The target is RadC, a bacterial protein annotated as a DNA repair protein; the sequence used here may represent just one domain. The starting binder is a helical miniprotein of 63 residues.

Target sequence: MKAIKQWQAEERPREKMATKGADALSNAELLAIILHTGDSGLTAVDLGRELIDLAGGSLKDLADMTPDKMTTLKGIGPAKAVTIAAAVELGKRIALDRCEELPRIYSSKAVADMMRPQMEGLLHEECWVLYLNRANRLIGKERISSGGVTSTVMDIKIIAKKAVEKLAGSIILLHNHPSGTVAPSAEDRRQTTALRKAVSLFDIDLMDHIIFGNSRYFSFCDEGI

Starting binder: MLTKDERFQTLSELSILRHAHIGEAERAARAGDPERQEKFERKAQVVRRMEEAFRALMALLSQ

This is the structural model for those sequences.
């Protein structure tokens, strides 16, 4: 009992990755593995944390940091800075390769056909978001809300947060009307305008908003609103 | 008169172009080239205005 708790609390980043997988590690722990010199994970974890803080607090900020700035931290010399820069560059190239393989979204009908199995036949409102990369290729889909939570179709803060986290270049908003009508309400229109404005602050486009009802759909983009 | 697919495709192409300019500005910033960074930030801003104008026109034409 104590050994398991203590073992987890004292687990080195490499051991943690091997036993629990990469998604169990913090960003600082991942950096500690990359910065590794063979010994104390605590020292390397602290250095990884300080590097993120120097950049501005996020991996996005770290990705934009020059190797020269990285070397201003005690413990990061030219070799470690180059290693981090190489890891960041590989990550960018992996993301680009995945973009080339992902389906391109080129019509509202294609989106509606793809999402109909998810949206058809629901007895309550659900709100979904599709995340597209900067080349308008699908990189994810996620249900944002389901049934009876808030007064509106969508929570703009949650949508914007998730879109930024996924590094989306654009998004498509989806929801259903259990009644079967597809015409947007006045509230649907206001929320669409507000969402578009909110995500545009992060250079993210709201490409479309699609409303499902029975076997039909309404697309804001198709209808020019 | 633009078709539904043409409207979507036009917005998609403008979005891709704007993000290409943003990407060039980001690369220029990392390279320490502020003149090039400003050039591409301005190009992206122009495309954003084109997107806004296109949406406004489509809204007007659908009345």
């Amino acid at each position: 009992m104590k050994a398991i708790k203590q073992w987890q609390a004292e687990e080195r980043p490499r051991e943690k990755m091997a036993t629990k997988g990469a998604d169990a590690l913090s960003n600082a722990e991942l950096l500690a593995i990359i910065l590794h010199t063979g010994d104390s994970g605590l020292t390397a974890v602290d250095l990884g944390r300080e590097l993120i803080d120097l950049a501005g607090g996020s991996l996005k900020d770290l990705a934009d940091m020059t190797p020269d700035k990285m070397t201003t931290l005690k413990g990061i010399g030219p070799a470690k800075a180059v290693t981090i820069a190489a890891a960041v560059e590989l990550g960018k190239r992996i993301a680009l390769d995945r973009c080339e393989e992902l389906p391109r979204i080129y019509s509202s009908k294609a989106v509606a056909d793809m999402m109909r199995p998810q949206m058809e036949g629901l007895l309550h409102e659900e709100c979904w978001v599709l995340y597209l990369n900067r080349a308008n290729r699908l990189i994810g889909k996620e249900r944002i809300s389901s049934g009876g939570v808030t007064s509106t179709v969508m929570d703009i803060k949650i949508i914007a947060k998730k879109a930024v986290e996924k590094l989306a270049g654009s998004i498509i908003l989806l929801h259903n009307h259990p009644s079967g009508t597809v015409a947007p309400s006045a509230e649907d229109r206001r929320q669409t305008t507000a969402l578009r404005k909110a995500v545009s602050l992060f250079d993210i486009d709201l490409m479309d908003h699609i409303i499902f009802g029975n076997s039909r759909y309404f697309s804001f983009c198709d209808e020019g609103i | 008169m633009l078709t539904k697919d043409e409207r979507f495709q036009t917005l998609s192409e403008l979005s891709i172009l704007r993000h290409a300019h943003i990407g060039e500005a980001e690369r220029a910033a990392r390279a320490g080239d502020p003149e090039r960074q400003e050039k591409f930030e301005r190009k992206a801003q122009v495309v954003r205005r084109m997107e806004e104008a296109f949406r406004a026109l489509m809204a007007l034409l659908s009345q």

The site combines helices, strands and loops of RadC. It includes the stretch from Ile105 to Ser108, a loop running from Arg134 to Asn136, a strand beginning at Gly169, the region from Arg196 to Asp208, and Cys221 to Gly224 near the end of the chain.

Each candidate carries one replacement and is compared with the parent sequence, meaning the best design up to that point. All structures and binding effects here are computed estimates, and only experiments could confirm them.

## Candidate 1: position 26

What happens when p.Glu26Val puts a small, branched hydrocarbon in place of an acid on the binder's first helix?

Prediction: The candidate comes out behind, and the parent sequence stays. Glu26 forms a salt bridge with RadC's Arg134, whereas valine makes no lasting contact with the target. Losing that charge pair is the likely cost.

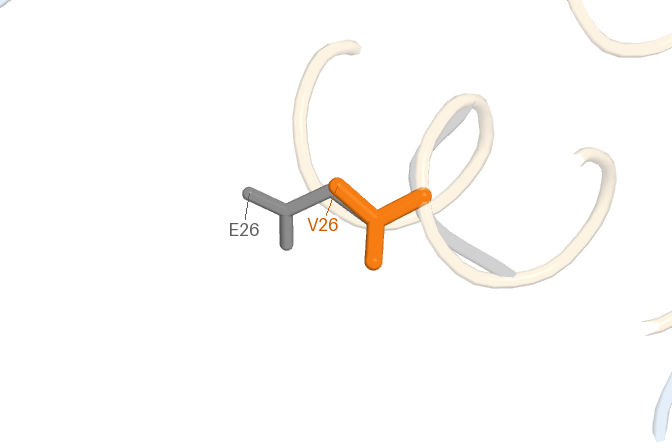
In this view of p.Glu26Val, with the old side chain gray and the new one orange, no target residue is near enough to appear in the blue used for RadC in the close-ups. In every panel, a dashed line is a polar contact in that particular model; some don't hold up in repeat predictions, and the text doesn't count them.

## Candidate 2: position 12

How does the binder fare with p.Ser12Val, which makes a small polar residue on the first helix nonpolar?

Prediction: The calculation favors it, and this candidate becomes the parent sequence. Ser12 hydrogen-bonds to RadC's Asn136; valine instead rests against both Asn136 and Met207. Elsewhere, the binder's Phe8 gains contact with target Asp208, and its Gln9 with Tyr106. On the second helix, Arg55 stops leaning on target Arg196, and Ala59 loses a backbone hydrogen bond to Gly224. A snugger fit along the first helix plausibly outweighs the lost interactions.

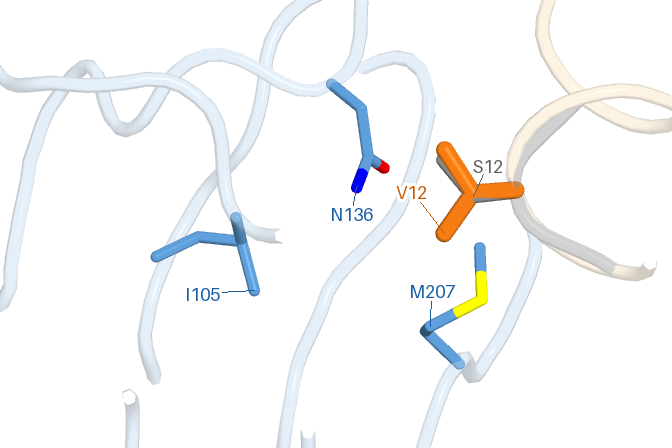
The p.Ser12Val replacement is shown with RadC's Ile105, Asn136 and Met207.

## Candidate 3: position 16

One turn further along, what does the larger aromatic side chain of p.Ile16Phe do?

Prediction: It is strongly disfavored, and the candidate is dropped. Ile16 sits against Ala135 and Asn136 in a RadC loop. With phenylalanine, the binder cannot be placed reliably, so its new contacts are unknown. The rigid ring may be too bulky for the space that isoleucine fills.

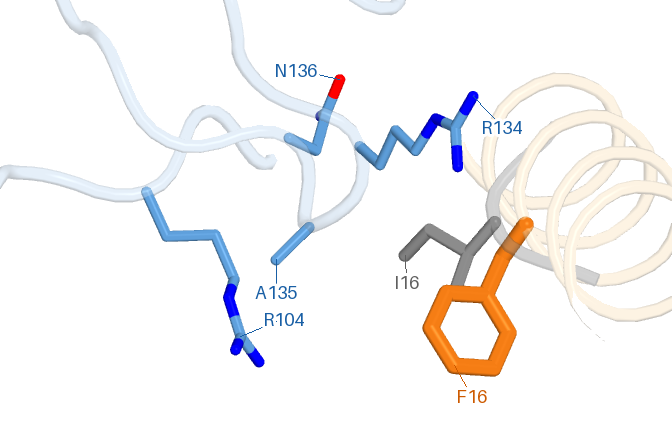
RadC's Arg104, Arg134, Ala135 and Asn136 are drawn around p.Ile16Phe.

## Candidate 4: position 4

Near the start of the first helix, what is the effect of p.Lys4His?

Prediction: The two designs are about level, so Lys4 stays. Lysine lies against RadC's Asp222 and forms a salt bridge with Glu223. Histidine gives up the bridge but still touches Asp222 and adds a hydrogen bond to its backbone. One polar interaction may be compensating for the other.

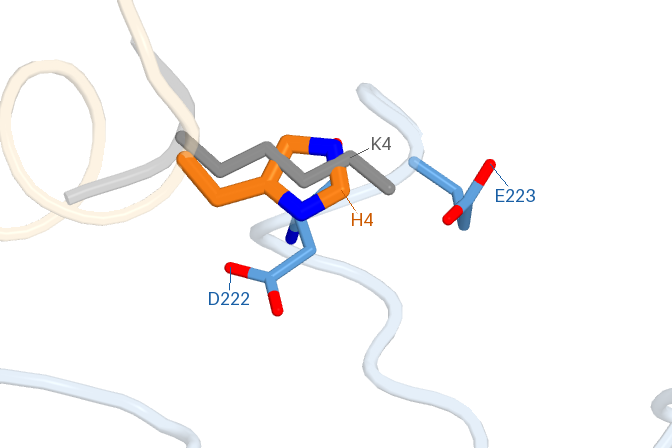
Here p.Lys4His appears with Asp222 and Glu223 of the target.

## Candidate 5: position 48

On the binder's second helix, how does p.Arg48His compare with the parent sequence?

Prediction: The score hardly moves, and the replacement is not kept. Arg48 hydrogen-bonds to RadC's Ser200 in the starting design, but only grazes it in the current parent sequence. Histidine has no persistent target contact, which suggests that this light touch contributes little.

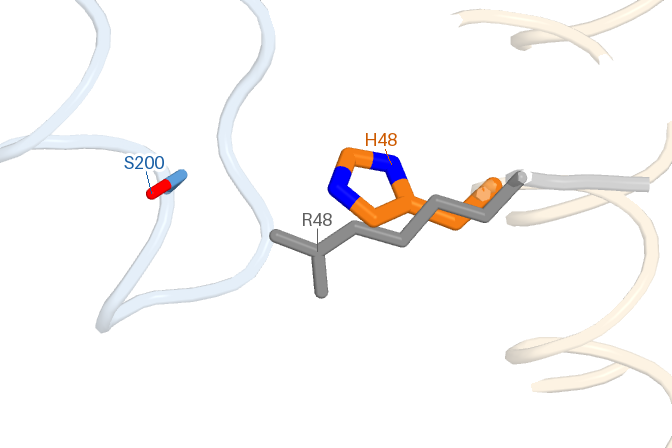
The close-up shows p.Arg48His and RadC's Ser200.

## Candidate 6: position 9

What follows when p.Gln9Arg adds a positive charge to the first helix?

Prediction: Binding is predicted to stay much the same, and Gln9 remains. Both glutamine and arginine lie against RadC's Tyr106, and the new charge finds no salt-bridge partner on the target. The backbone hydrogen bond between binder Ala59 and target Gly224 returns, without a clear benefit.

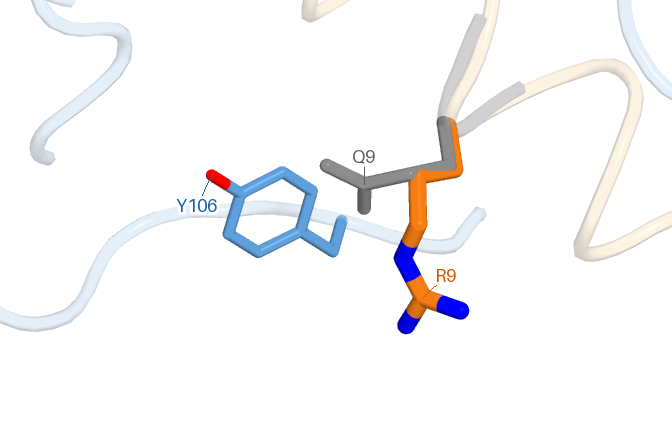
Target Tyr106 is drawn beside p.Gln9Arg.

## Candidate 7: position 30

What does p.Arg30Met do by removing a charge at the far end of the first helix?

Prediction: The calculation has no real preference, leaving the parent sequence in place. Arg30 touches RadC's Asp23 and forms a salt bridge with it, while methionine does not engage the target. Binder Gln9 also loses contact with target Tyr106. This outlying salt bridge seems dispensable, so a charge pair in a model is not necessarily a valuable one.

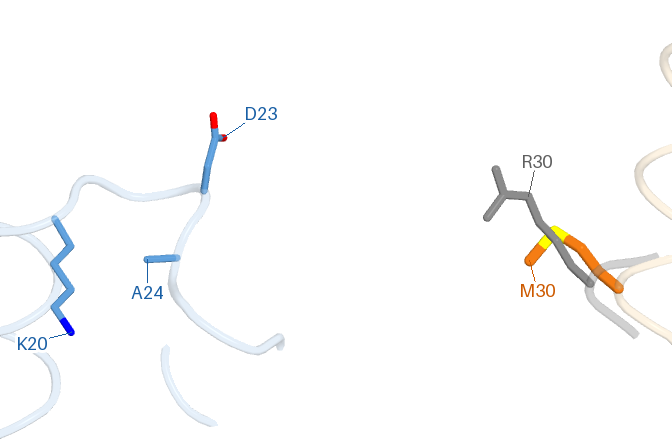
The p.Arg30Met replacement is pictured with RadC's Lys20, Asp23 and Ala24.

## Candidate 8: position 9

How does the design respond when p.Gln9Gly removes this first-helix side chain altogether?

Prediction: It finishes roughly even with the parent sequence, which is retained. Glutamine's contact with RadC's Tyr106 shrinks to a faint brush with glycine. Since arginine is also neutral here, the side chain at position 9 appears to matter little to the interface.

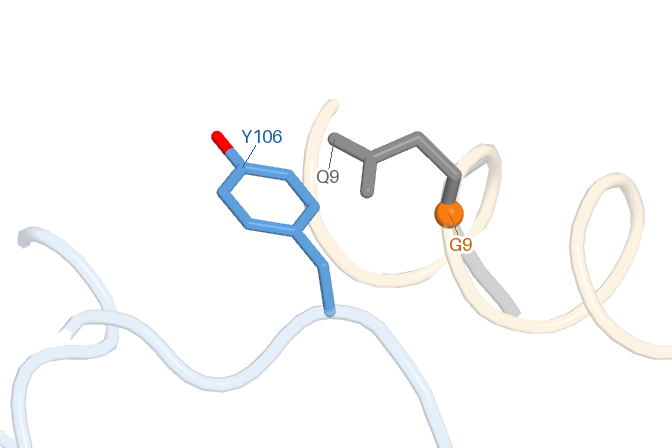
This view shows p.Gln9Gly with Tyr106 of RadC.

## Candidate 9: position 8

Next door on the first helix, what comes of p.Phe8Gln, an exchange of an aromatic ring for a polar amide?

Prediction: The candidate falls far behind and is set aside. Phe8 nestles among RadC's Ile105, Tyr106, Ser107, Ser108, Met207, Asp208 and Cys221. The glutamine version yields no trustworthy binding arrangement. The ring probably serves as an anchor, burying a broad nonpolar surface that a flexible amide cannot match.

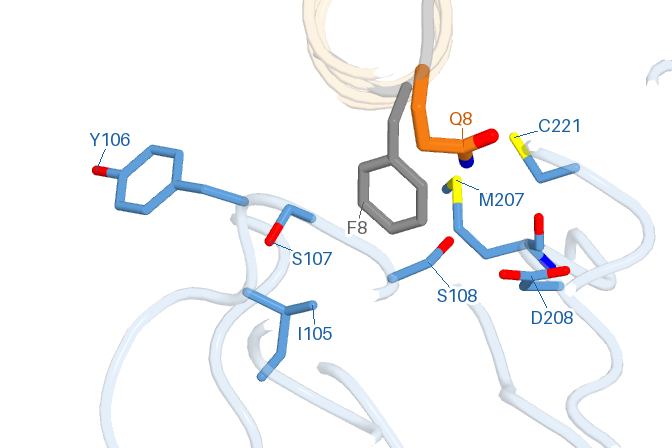
Overlaid on the earlier pose, p.Phe8Gln is shown with RadC's Ile105, Tyr106, Ser107, Ser108, Met207, Asp208 and Cys221.

## Candidate 10: position 26

Back on the later part of the first helix, how does the large ring of p.Glu26Trp fare?

Prediction: It is inferior by the score, so Glu26 stays. The salt bridge to RadC's Arg134 disappears, and binder Ile16 loses contact with target Asn136. Tryptophan can stack against arginine in principle, but here it settles on no target residue. With valine also behind, the missing negative charge is a likelier explanation than size.

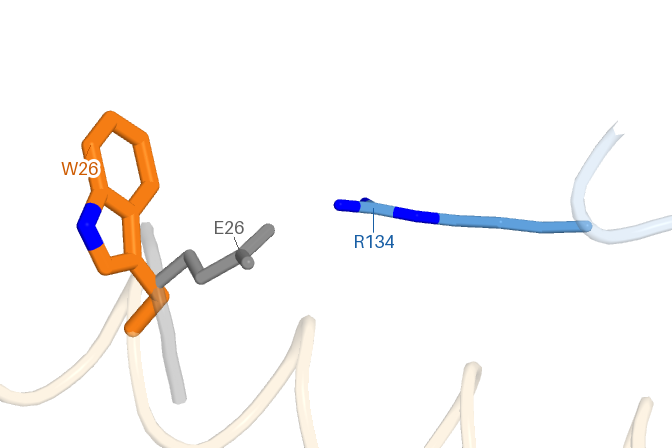
RadC's Arg134 is shown alongside p.Glu26Trp.

## Candidate 11: position 48

What is the result of p.Arg48Pro, which places a proline in the second helix?

Prediction: This replacement is predicted to impair binding and is not carried forward. Proline loses arginine's glancing contact with RadC's Ser200, but so does histidine, with no evident penalty. The cause may therefore lie within the binder: proline lacks the backbone NH needed for helical hydrogen bonding and can bend a helix.

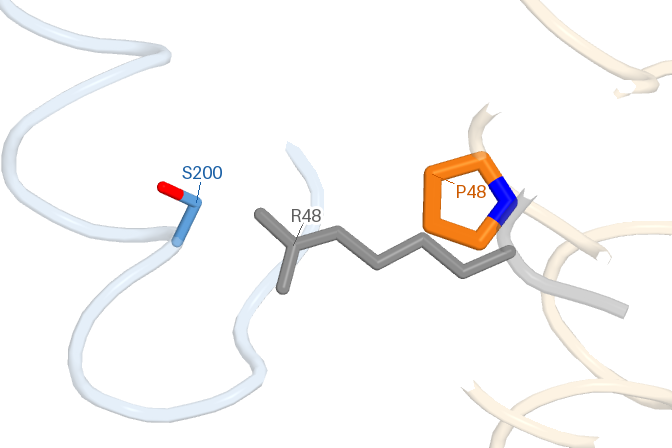
The view presents p.Arg48Pro with target Ser200.

## Candidate 12: position 19

In the middle of the first helix, what does the longer, charged side chain of p.His19Arg bring?

Prediction: The calculation heavily disfavors it, and His19 is retained. Histidine fits against RadC's Arg134 and Gly169 while hydrogen-bonding to the backbones of Gly169 and Asp203. With arginine, the modelled placement of the binder is too uncertain to interpret. A compact ring may satisfy those backbone groups in a way that a long side chain cannot.

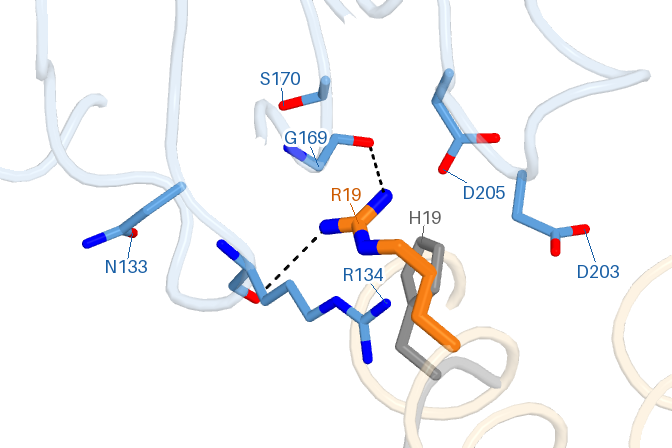
Around p.His19Arg are RadC's Asn133, Arg134, Gly169, Ser170, Asp203 and Asp205.

## Candidate 13: position 19

What about a short polar side chain at the same spot, with p.His19Thr?

Prediction: This candidate is far inferior by the score, and the parent sequence stands. Again there is no dependable model of the complex. Threonine can form hydrogen bonds, but it may be too short to span the backbones of RadC's Gly169 and Asp203. Polarity alone does not appear to be enough.

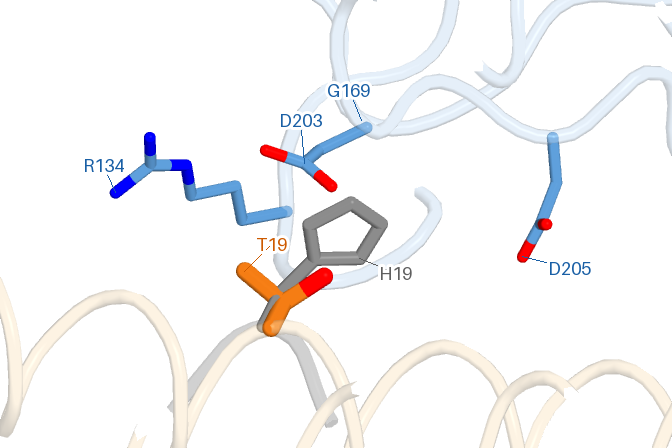
Target residues Arg134, Gly169, Asp203 and Asp205 accompany p.His19Thr.

## Candidate 14: position 55

On the second helix, what happens when p.Arg55Met substitutes a long, uncharged side chain?

Prediction: The change is predicted to destabilize the complex, so Arg55 stays. Arginine sits near RadC's Arg196, a pairing of like charges that might be expected to repel. Methionine removes that pairing but makes no stable target contact, and binder Ile16 loses its contact with target Asn136. The contacts at position 55 do not explain the setback.

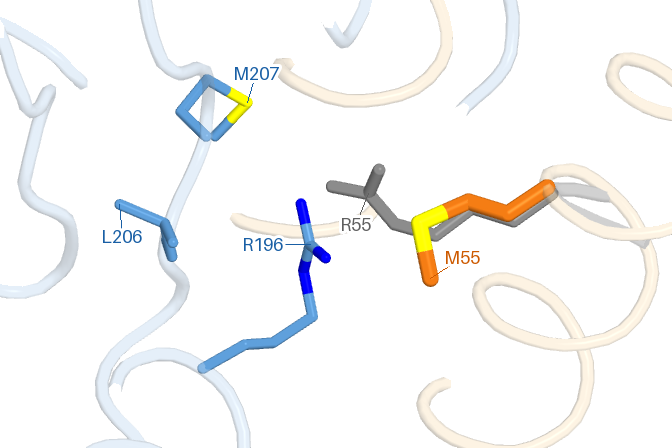
The p.Arg55Met replacement is drawn with RadC's Arg196, Leu206 and Met207.

## Candidate 15: position 19

How does a flexible amine perform in the middle of the first helix, with p.His19Lys?

Prediction: It comes out well behind, by a large margin, and is discarded. Lysine keeps histidine's contacts with RadC's Arg134 and Gly169, including the Gly169 backbone hydrogen bond, and adds a salt bridge to Asp205. However, the bond to the Asp203 backbone is gone. Binder Phe8 also loses contact with target Met207, and binder Ile22 with Asp203. Together, the arginine, threonine and lysine results suggest that histidine's shape and hydrogen-bond geometry matter more than added charge.

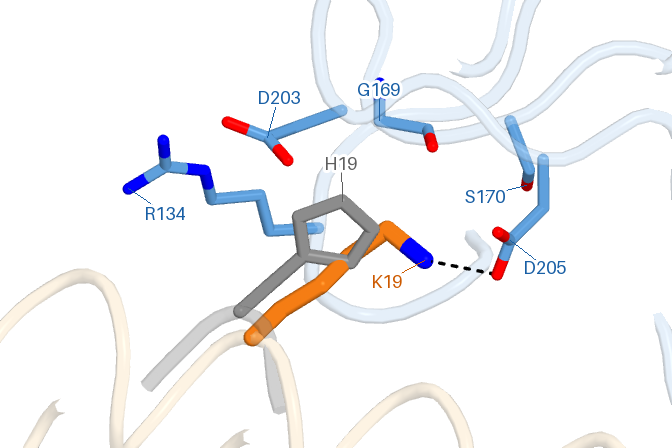
Here p.His19Lys is seen with RadC's Arg134, Gly169, Ser170, Asp203 and Asp205.

## Candidate 16: position 51

What does p.Glu51Gln do by turning an acid on the second helix into an amide of similar size?

Prediction: It is predicted to improve binding, and the candidate becomes the new parent sequence. Glu51 lies close to RadC's Asp205, putting negative charges side by side. Glutamine is neutral and can donate a hydrogen bond, and it forms one with Asp205. The backbone bond from binder Ala59 to target Gly224 also returns. That bond brings no clear gain in candidate 6, so turning repulsion into attraction is the likelier reason.

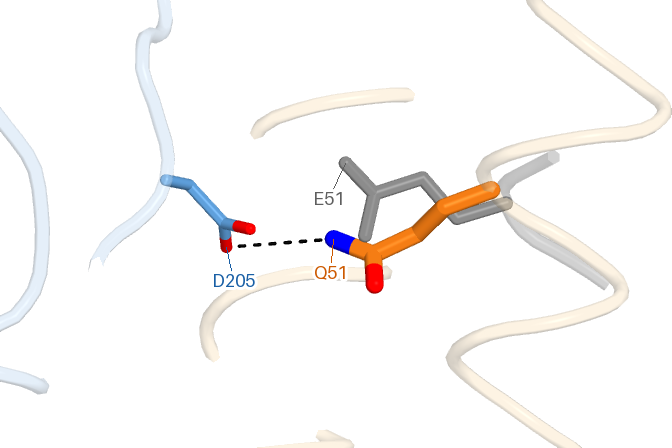
RadC's Asp205 is drawn next to p.Glu51Gln.

## Candidate 17: position 52

One residue along the second helix, what is the effect of shortening an acid with p.Glu52Asp?

Prediction: The result is essentially a tie, and Glu52 is kept. Neither side chain maintains contact with RadC, and the charge is unchanged, so the interface presumably has little to respond to.

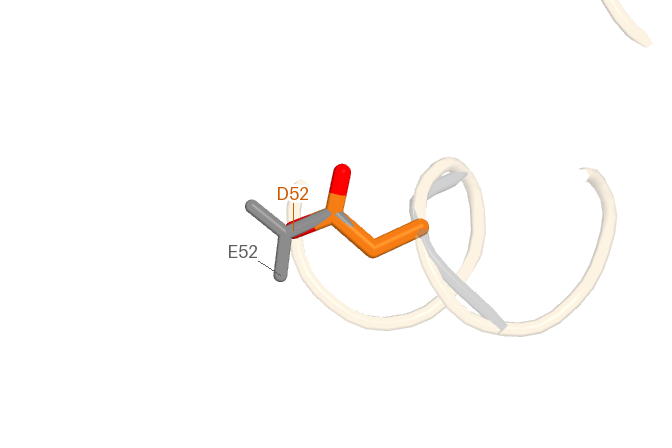
The p.Glu52Asp replacement is shown with no target residue close enough to draw.

## What RadC asks of a binder

The best design overall is candidate 16, carrying p.Ser12Val + p.Glu51Gln. It comes out far ahead of the starting binder in the prediction, and its interface is modelled with confidence.

Final binder: MLTKDERFQTLVELSILRHAHIGEAERAARAGDPERQEKFERKAQVVRRMQEAFRALMALLSQ

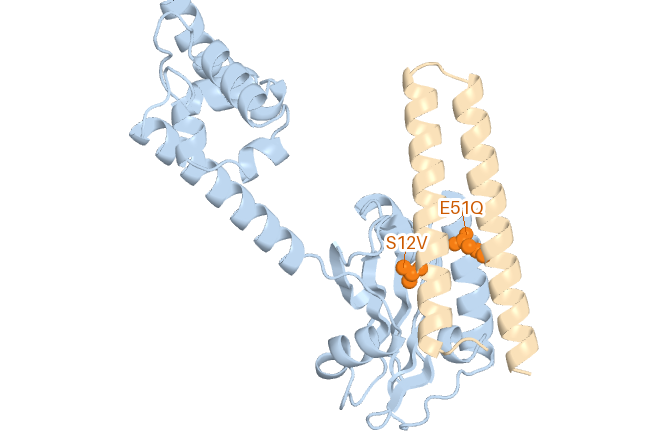
The whole final complex is shown with RadC in pale blue, the binder in pale orange and the side chains that differ from the start as orange spheres.

The predictions favor an interface carried mainly by the binder's first helix. They call for an aromatic anchor at Phe8, compact branched hydrocarbons at Val12 and Ile16 against the target's Asn136 loop, and His19 to reach the backbones of target Gly169 and Asp203.

Around that core, the calculation favors an acid at binder position 26 opposite RadC's Arg134, and a neutral hydrogen-bond donor at position 51 opposite Asp205. The binder's Ser15 and Arg18 also engage Asp205 in the model, though neither is varied here. Arg55 is preferred to methionine for reasons that remain unclear. Binder positions 4, 9, 30 and 52 tolerate the replacements tried, and position 48 accepts histidine.

The predictions argue against a polar amide in place of Phe8, a bulky ring at position 16, and arginine, lysine or threonine in place of His19. They also disfavor losing the acid at position 26, putting proline at position 48, and facing RadC's Asp205 with another negative charge.